# A nanobody against a staphylococcal YokE-like PH domain

A tyrosine on a strand of the target, a YokE-like PH domain-containing protein from Staphylococcus, lay at the heart of this site, where the starting nanobody both packed against it and hydrogen-bonded to it.

Target sequence: MILDKINPNDLFPTEQIESSVLGKMAYPMNGEIKIFEAAYVATNERLILNVDMAGEFYYRNIGYNEIQNVKLTEEALDITFEIGTFTLKDFNYEEAEQFVDYIQNK

Starting nanobody: QLQLVESGGGLVQAGGSLRLSCTASGSARVMGWFRQGPGKEREFVAYILVLFGPTYYADSVKGRFTISRDNAKNTLYLQMNSLKSEDTAVYYCAAENLIGDELETVWGKGTRVTVSS

The two are predicted to dock like this:
């Protein structure tokens, strides 16, 4: 699972995962739309964005001060950064609600 | 409306180097470079997935060209080394986004690169 690929050695000694949301992310690739397994992971220190692109795992660390907006509907969880809005779909709604609540208190 | 403006094209000797730039007026999910040589179809050169960073290259340019992006300047680069006469082309910046569930591709107007022997 994508959440199992987060390397514990990359976390600070006092860093803990506080909330996470597993879902799917659509990404345009070379004129096509591809769907990947993805996860938003909130720690006490940062947001970690994760994607599994056909077995190639990628992640990005985002400081909470870089988040411009978070929007949750029944169908989509959007997070807006300076470089754009990124959408997670096919998530567990309760996990997404807890995630949004956590992010909004940071 | 997303706008892409290329720069950095010019005349360079074979074996030389050149760096192309593309400044975007807004965000994109994917950015890349395509080229069209004399009498040829437009062909893929390189692209980068903006958020996560993976890069992809056409076989003809691997090891010689490097795509990169400066997020703060919203600028895409193509570093072209060991240039060959077959690299002569108009180079186009492109950006791909999703609008709802639909793919949108935006093209720049191109910058000319001529590689002399």
């Amino acid at each position: 699972m994508i959440l199992d690929k987060i390397n514990p050695n990359d976390l600070f000694p006092t860093e803990q995962i506080e909330s996470s949301v597993l879902g799917k992310m659509a990404y345009p690739m070379n004129g096509e739309i591809k769907i990947f397994e993805a996860a938003y992971v909130a720690t006490n220190e940062r947001l970690i964005l994760n994607v599994d692109m056909a077995g190639e795992f990628y992640y990005r660390n985002i400081g909470y001060n870089e988040i411009q907006n978070v929007k949750l509907t029944e169908e989509a969880l959007d997070i807006t950064f300076e470089i754009g809005t990124f959408t997670l779909k096919d998530f567990n709604y309760e996990e997404a609600e807890q995630f949004v609540d956590y992010i909004q208190n940071k | 409306q997303l706008q892409l403006v290329e720069s950095g094209g010019g005349l360079v000797q074979a074996g030389g180097s050149l760096r192309l730039s593309c400044t975007a007026s807004g965000s994109a999910r994917v950015m890349g470079w395509f080229r069209q040589g004399p009498g040829k179809e437009r062909e893929f050169v390189a692209y980068i997935l903006v958020l996560f960073g993976p890069t992809y290259y056409a076989d003809s340019v691997k090891g010689r060209f490097t795509i990169s992006r400066d997020n703060a300047k919203n600028t895409l680069y193509l570093q072209m080394n060991s240039l060959k006469s077959e690299d002569t082309a108009v180079y186009y910046c492109a950006a791909e986004n999703l609008i709802g569930d639909e793919l949108e591709t935006v093209w720049g107007k191109g910058t000319r690169v001529t590689v002399s022997s």

Every structure and effect described here was computed, and none was measured. Residues are numbered sequentially along each chain, without an antibody scheme, making that tyrosine target Y27. Each mutant was made from the best nanobody so far, called the reference, and compared with it.

## F to Y at position 52, L to Y at position 103

With both tyrosines present, predicted binding was diminished. Binder F52 had nestled among target M25, Y27, L49, V51, Y58 and Y59, and binder L103 against target P28, G31 and I33. The mutant could not be placed reliably, and neither change could be blamed alone.

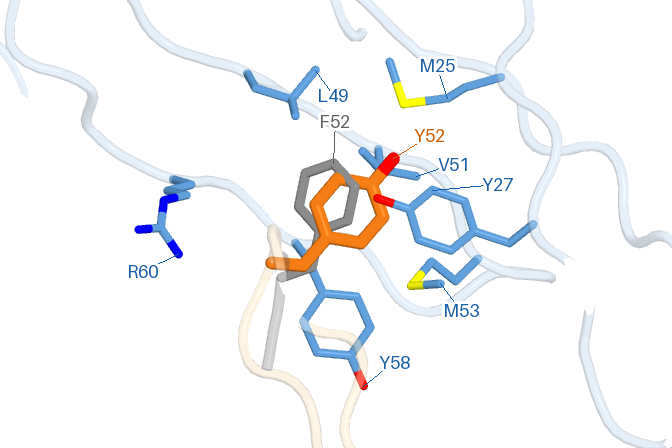
F to Y at position 52, with the old side chain gray, the new orange, and target residues including Y27, V51 and Y58 blue. Each close-up shows one of several predicted models, with close polar atoms joined by dashes; a bond that most other predictions lack is treated as absent in the text.

## E to W at position 96, L to Y at position 98

This mutant was predicted to associate far less readily than the reference. Binder E96 had hydrogen-bonded to the backbone of target G31, while binder L98 touched target A26, P28 and I33. Two large rings may have crowded this patch, though the new arrangement was uncertain.

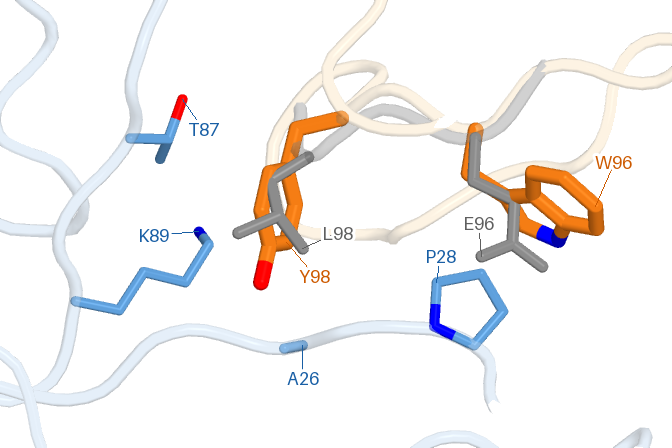
E to W at position 96 and L to Y at position 98 near target A26, P28 and K89, with the old binder superimposed on the new pose.

## L to K at position 103

When lysine was introduced, modelled binding weakened. No dependable pose emerged, but a charged side chain plausibly suited the nonpolar patch at target P28 and I33 less well than leucine had.

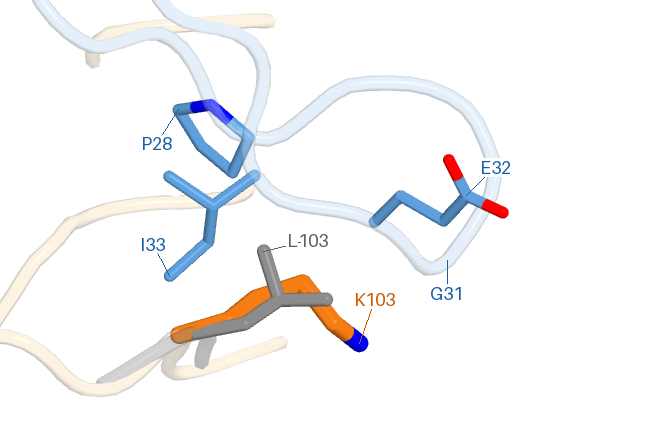
L to K at position 103, beside target P28, G31, E32 and I33.

## P to I at position 54

According to the prediction, the isoleucine mutant bound better, and it became the reference. Proline had touched only target Y58, whereas isoleucine also reached target M53. Binder V50 gained a backbone hydrogen bond to target Y27, so both added hydrophobic contact and release from proline's backbone constraint may have helped.

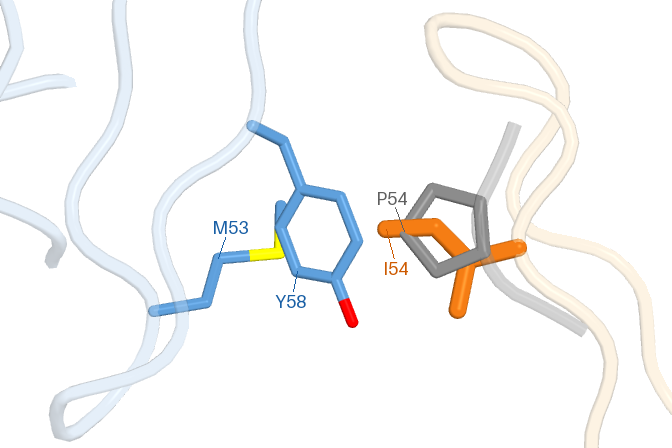
P to I at position 54, beside target M53 and Y58.

## L to Y at position 51

Modelling this tyrosine suggested essentially unchanged binding, and leucine stayed. The backbone hydrogen bonds to target Y27 and R60 survived. The ring traded target L49 and F81 for G84 and T85, bonding to the latter's backbone, and the gains and losses apparently cancelled.

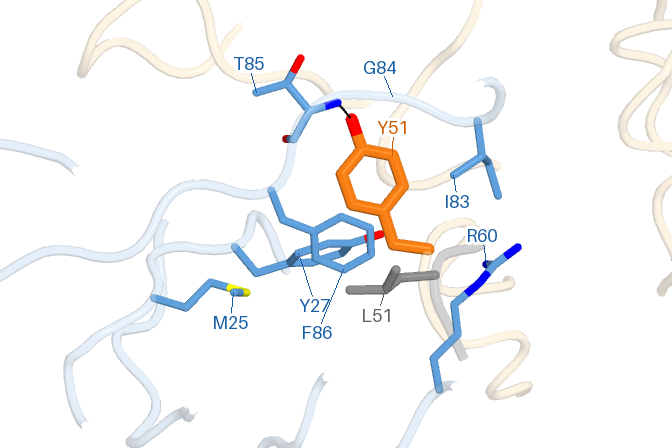
L to Y at position 51, among target Y27, R60, T85 and F86.

## D to Q at position 101, L to K at position 103

The takeaway for this pair was that predicted binding deteriorated sharply. Glutamine removed the charge behind binder D101's salt bridge to target K89, and the lysine had already been unfavorable in an earlier reference. Without a trustworthy pose, their shares remained unclear.

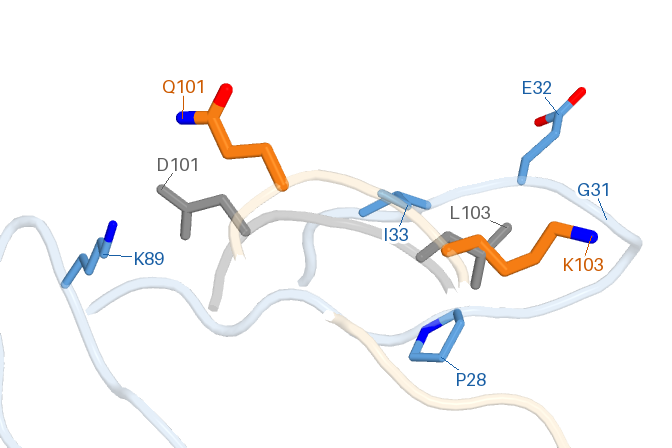
D to Q at position 101 and L to K at position 103, near target P28, I33 and K89.

## F to Y at position 52, I to R at position 54

With these two changes, binding appeared diminished in the model. Binder R54 formed a salt bridge to target E56 and a hydrogen bond to target Y58 but lost target M53. Binder Y52 exchanged target R60 for Y27. The new polar bonds may not have repaid the cost of drawing polar groups out of water.

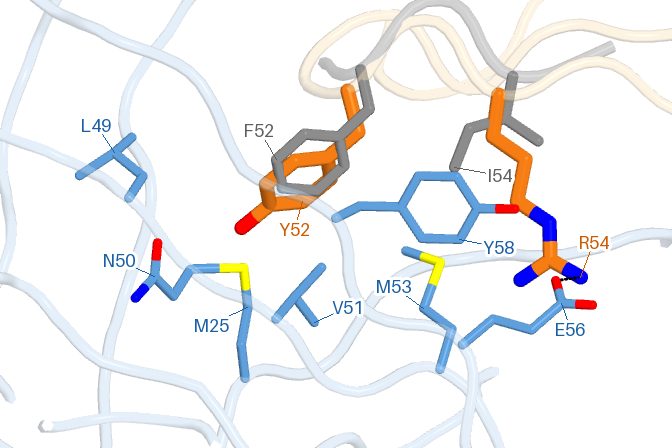
F to Y at position 52 and I to R at position 54, near target M53, E56 and Y58.

## V to T at position 30

The threonine mutant was predicted to associate more readily and became the reference. Valine had rested against target Y27 and P28. Threonine, similar in shape but carrying a hydroxyl, stayed against P28 and hydrogen-bonded to its backbone, a likely source of the gain. Binder E96 also picked up target N30.

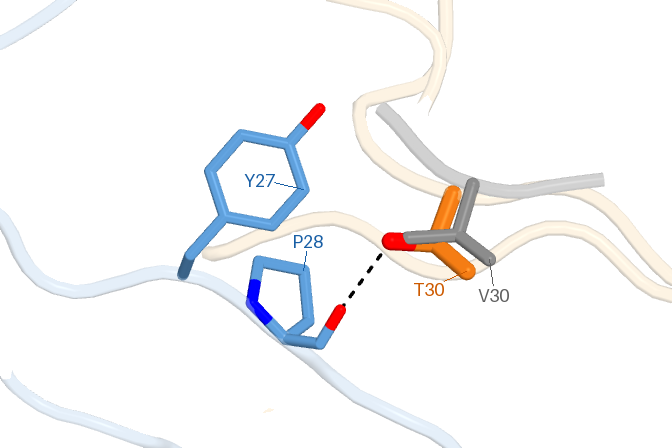
V to T at position 30, beside target Y27 and P28.

## L to I at position 103

When isoleucine was introduced here, computed binding was left essentially unchanged, and leucine was retained. Isoleucine kept target P28, G31 and I33 and added E32, consistent with either aliphatic shape fitting. Binder D101 lost its salt bridge with no evident net cost.

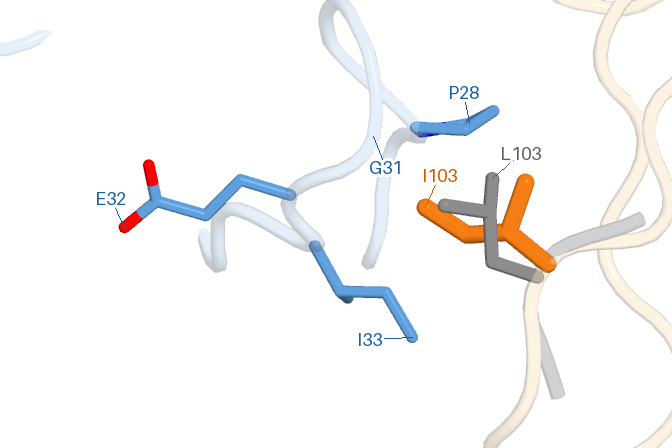
L to I at position 103, beside target P28, G31, E32 and I33.

## E to T at position 96

According to the prediction, this mutant bound worse than the reference. Glutamate had hydrogen-bonded to the backbone of the target loop at N30 and G31. Threonine kept only the contact with target P28, probably being too short to reach that loop.

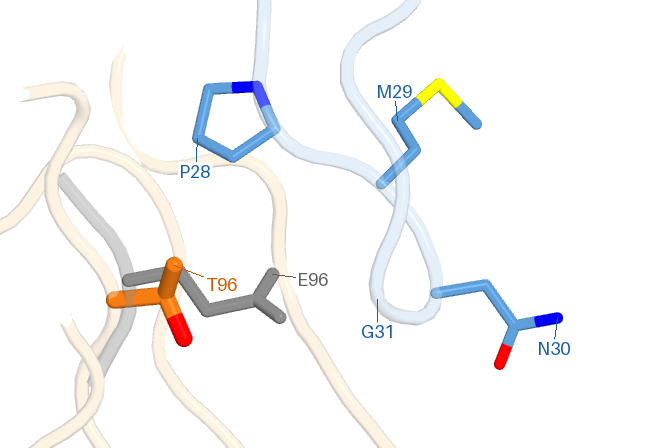
E to T at position 96, near target P28, N30 and G31.

## E to R at position 96

Modelling arginine suggested far poorer binding. It merely grazed target P28 and G31 and made neither loop hydrogen bond. Length alone seemed insufficient: glutamate can accept hydrogen bonds from backbone NH groups, whereas arginine's side chain is a donor.

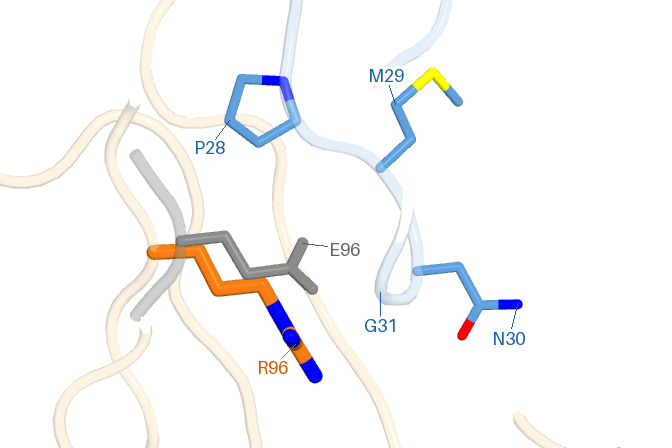
E to R at position 96, near target P28, N30 and G31.

## F to N at position 52

For asparagine, the upshot was a steep fall in predicted binding. Phenylalanine had contacted target V51, M53, Y58, Y59 and R60, while asparagine held no lasting contact. A small polar side chain presumably could not fill this largely hydrophobic space.

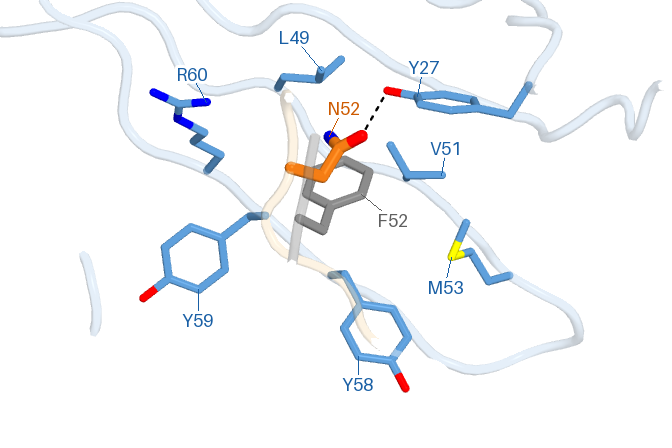
F to N at position 52, among target V51, M53, Y58, Y59 and R60.

## Y to I at position 47

With isoleucine at this position, modelled binding appeared unaffected, and tyrosine stayed. Isoleucine kept target M29 but lost N30. Binder F34 and F44 came into contact with that asparagine instead, perhaps compensating.

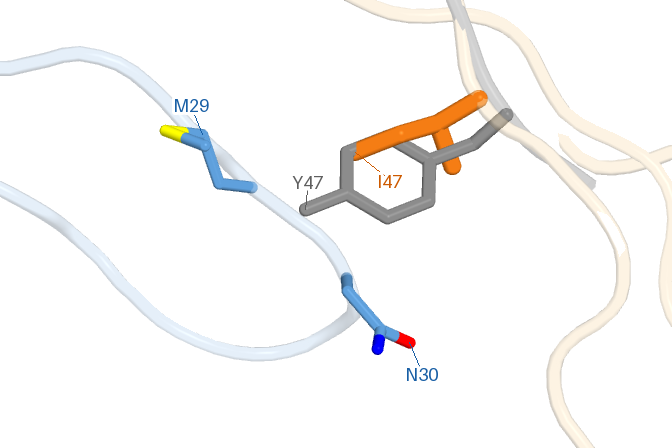
Y to I at position 47, beside target M29 and N30.

## T to I at position 30, L to V at position 98

This mutant was predicted to associate far less readily than the reference. Isoleucine lacked threonine's hydroxyl for bonding to target P28, and valine shortened the side chain that had met target A26, P28 and I33. Either could have mattered, but the pose was too uncertain to tell.

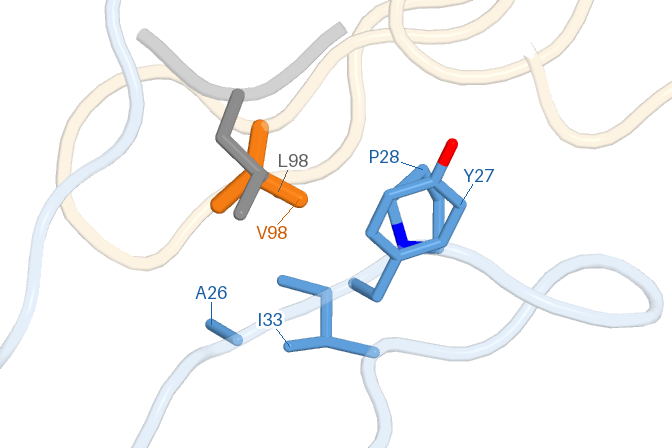
L to V at position 98, near target A26, Y27, P28 and I33.

## R to Y at position 29, L to I at position 98

When these changes were introduced, predicted binding improved, and both were carried forward. Binder Y29 kept arginine's contacts with target Y27, P28 and F86, but hydrogen-bonded to the backbone of target T87 instead of T85. Binder I98 added target Y27 to leucine's contacts, and binder L51 and F52 both reached target M25. The credit belonged to the pair, since neither was tried alone.

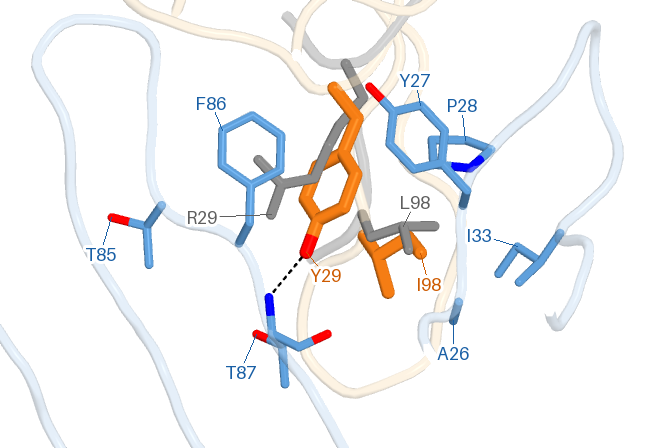
R to Y at position 29 and L to I at position 98, among target Y27, P28, I33, F86 and T87.

## D to N at position 101, L to Y at position 103

The takeaway here was that computed binding deteriorated greatly. Neutral binder N101 only brushed target K89, losing the salt bridge. Binder Y103 touched more of the target than leucine had, but binder Y29 lost its bond to target T87. Lost charge, added bulk or both may have been responsible.

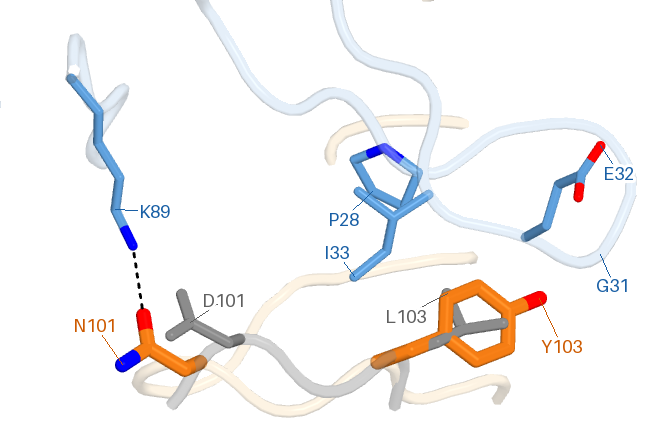
D to N at position 101 and L to Y at position 103, near target P28, E32, I33 and K89.

## Y to D at position 29

In the presence of aspartate, predicted binding was diminished. It kept the backbone hydrogen bond to target Y27 but lost both the packing against target F86 and the bond to target T87, probably for want of reach and nonpolar surface.

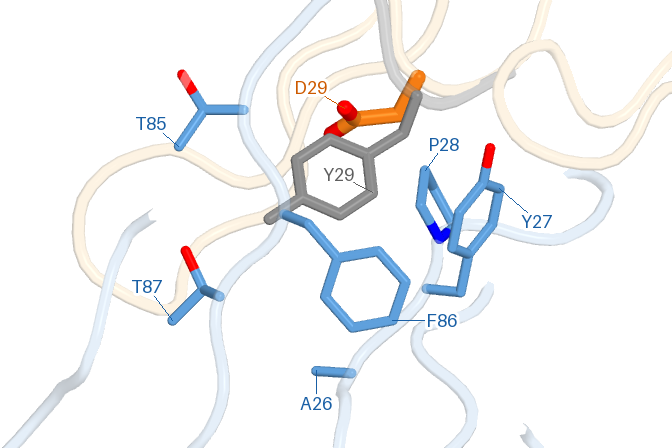
Y to D at position 29, near target Y27, P28, F86 and T87.

## The final design and what this target wants

The best design carried R to Y at position 29, V to T at position 30, P to I at position 54 and L to I at position 98. It was predicted to bind far better than the start, with a confidently modelled interface.

Final nanobody: QLQLVESGGGLVQAGGSLRLSCTASGSAYTMGWFRQGPGKEREFVAYILVLFGITYYADSVKGRFTISRDNAKNTLYLQMNSLKSEDTAVYYCAAENIIGDELETVWGKGTRVTVSS

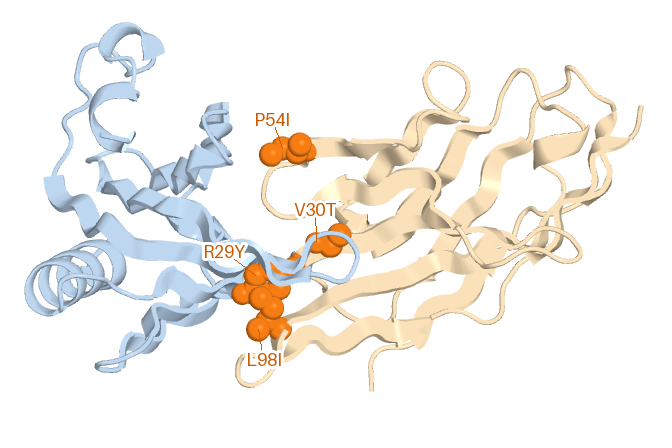
The whole final complex, with the target pale blue, the binder pale orange and side chains that differ from the start as orange spheres.

The predictions favored hydrophobic packing around target Y27, with backbone hydrogen bonds to it from binder positions 29, 50 and 51. Binder F52 and I54 suited the surface around target M53. Binder Y29 and I98, taken together, suited the surface spanning target P28, I33 and F86, and position 103 did best with leucine or isoleucine. Positions 47 and 51 each tolerated an aromatic or an aliphatic side chain.

Polar side chains were favored where they met the target's backbone: binder T30 at target P28, and binder E96 at target N30 and G31. Binder D101 paired with target K89, although its contribution was never isolated.

The predictions argued against small polar residues at positions 29 and 52, a short or positive side chain at 96, and lysine at 103. Tyrosine at 52, 98 or 103 also fared poorly, but was only ever tried alongside another change.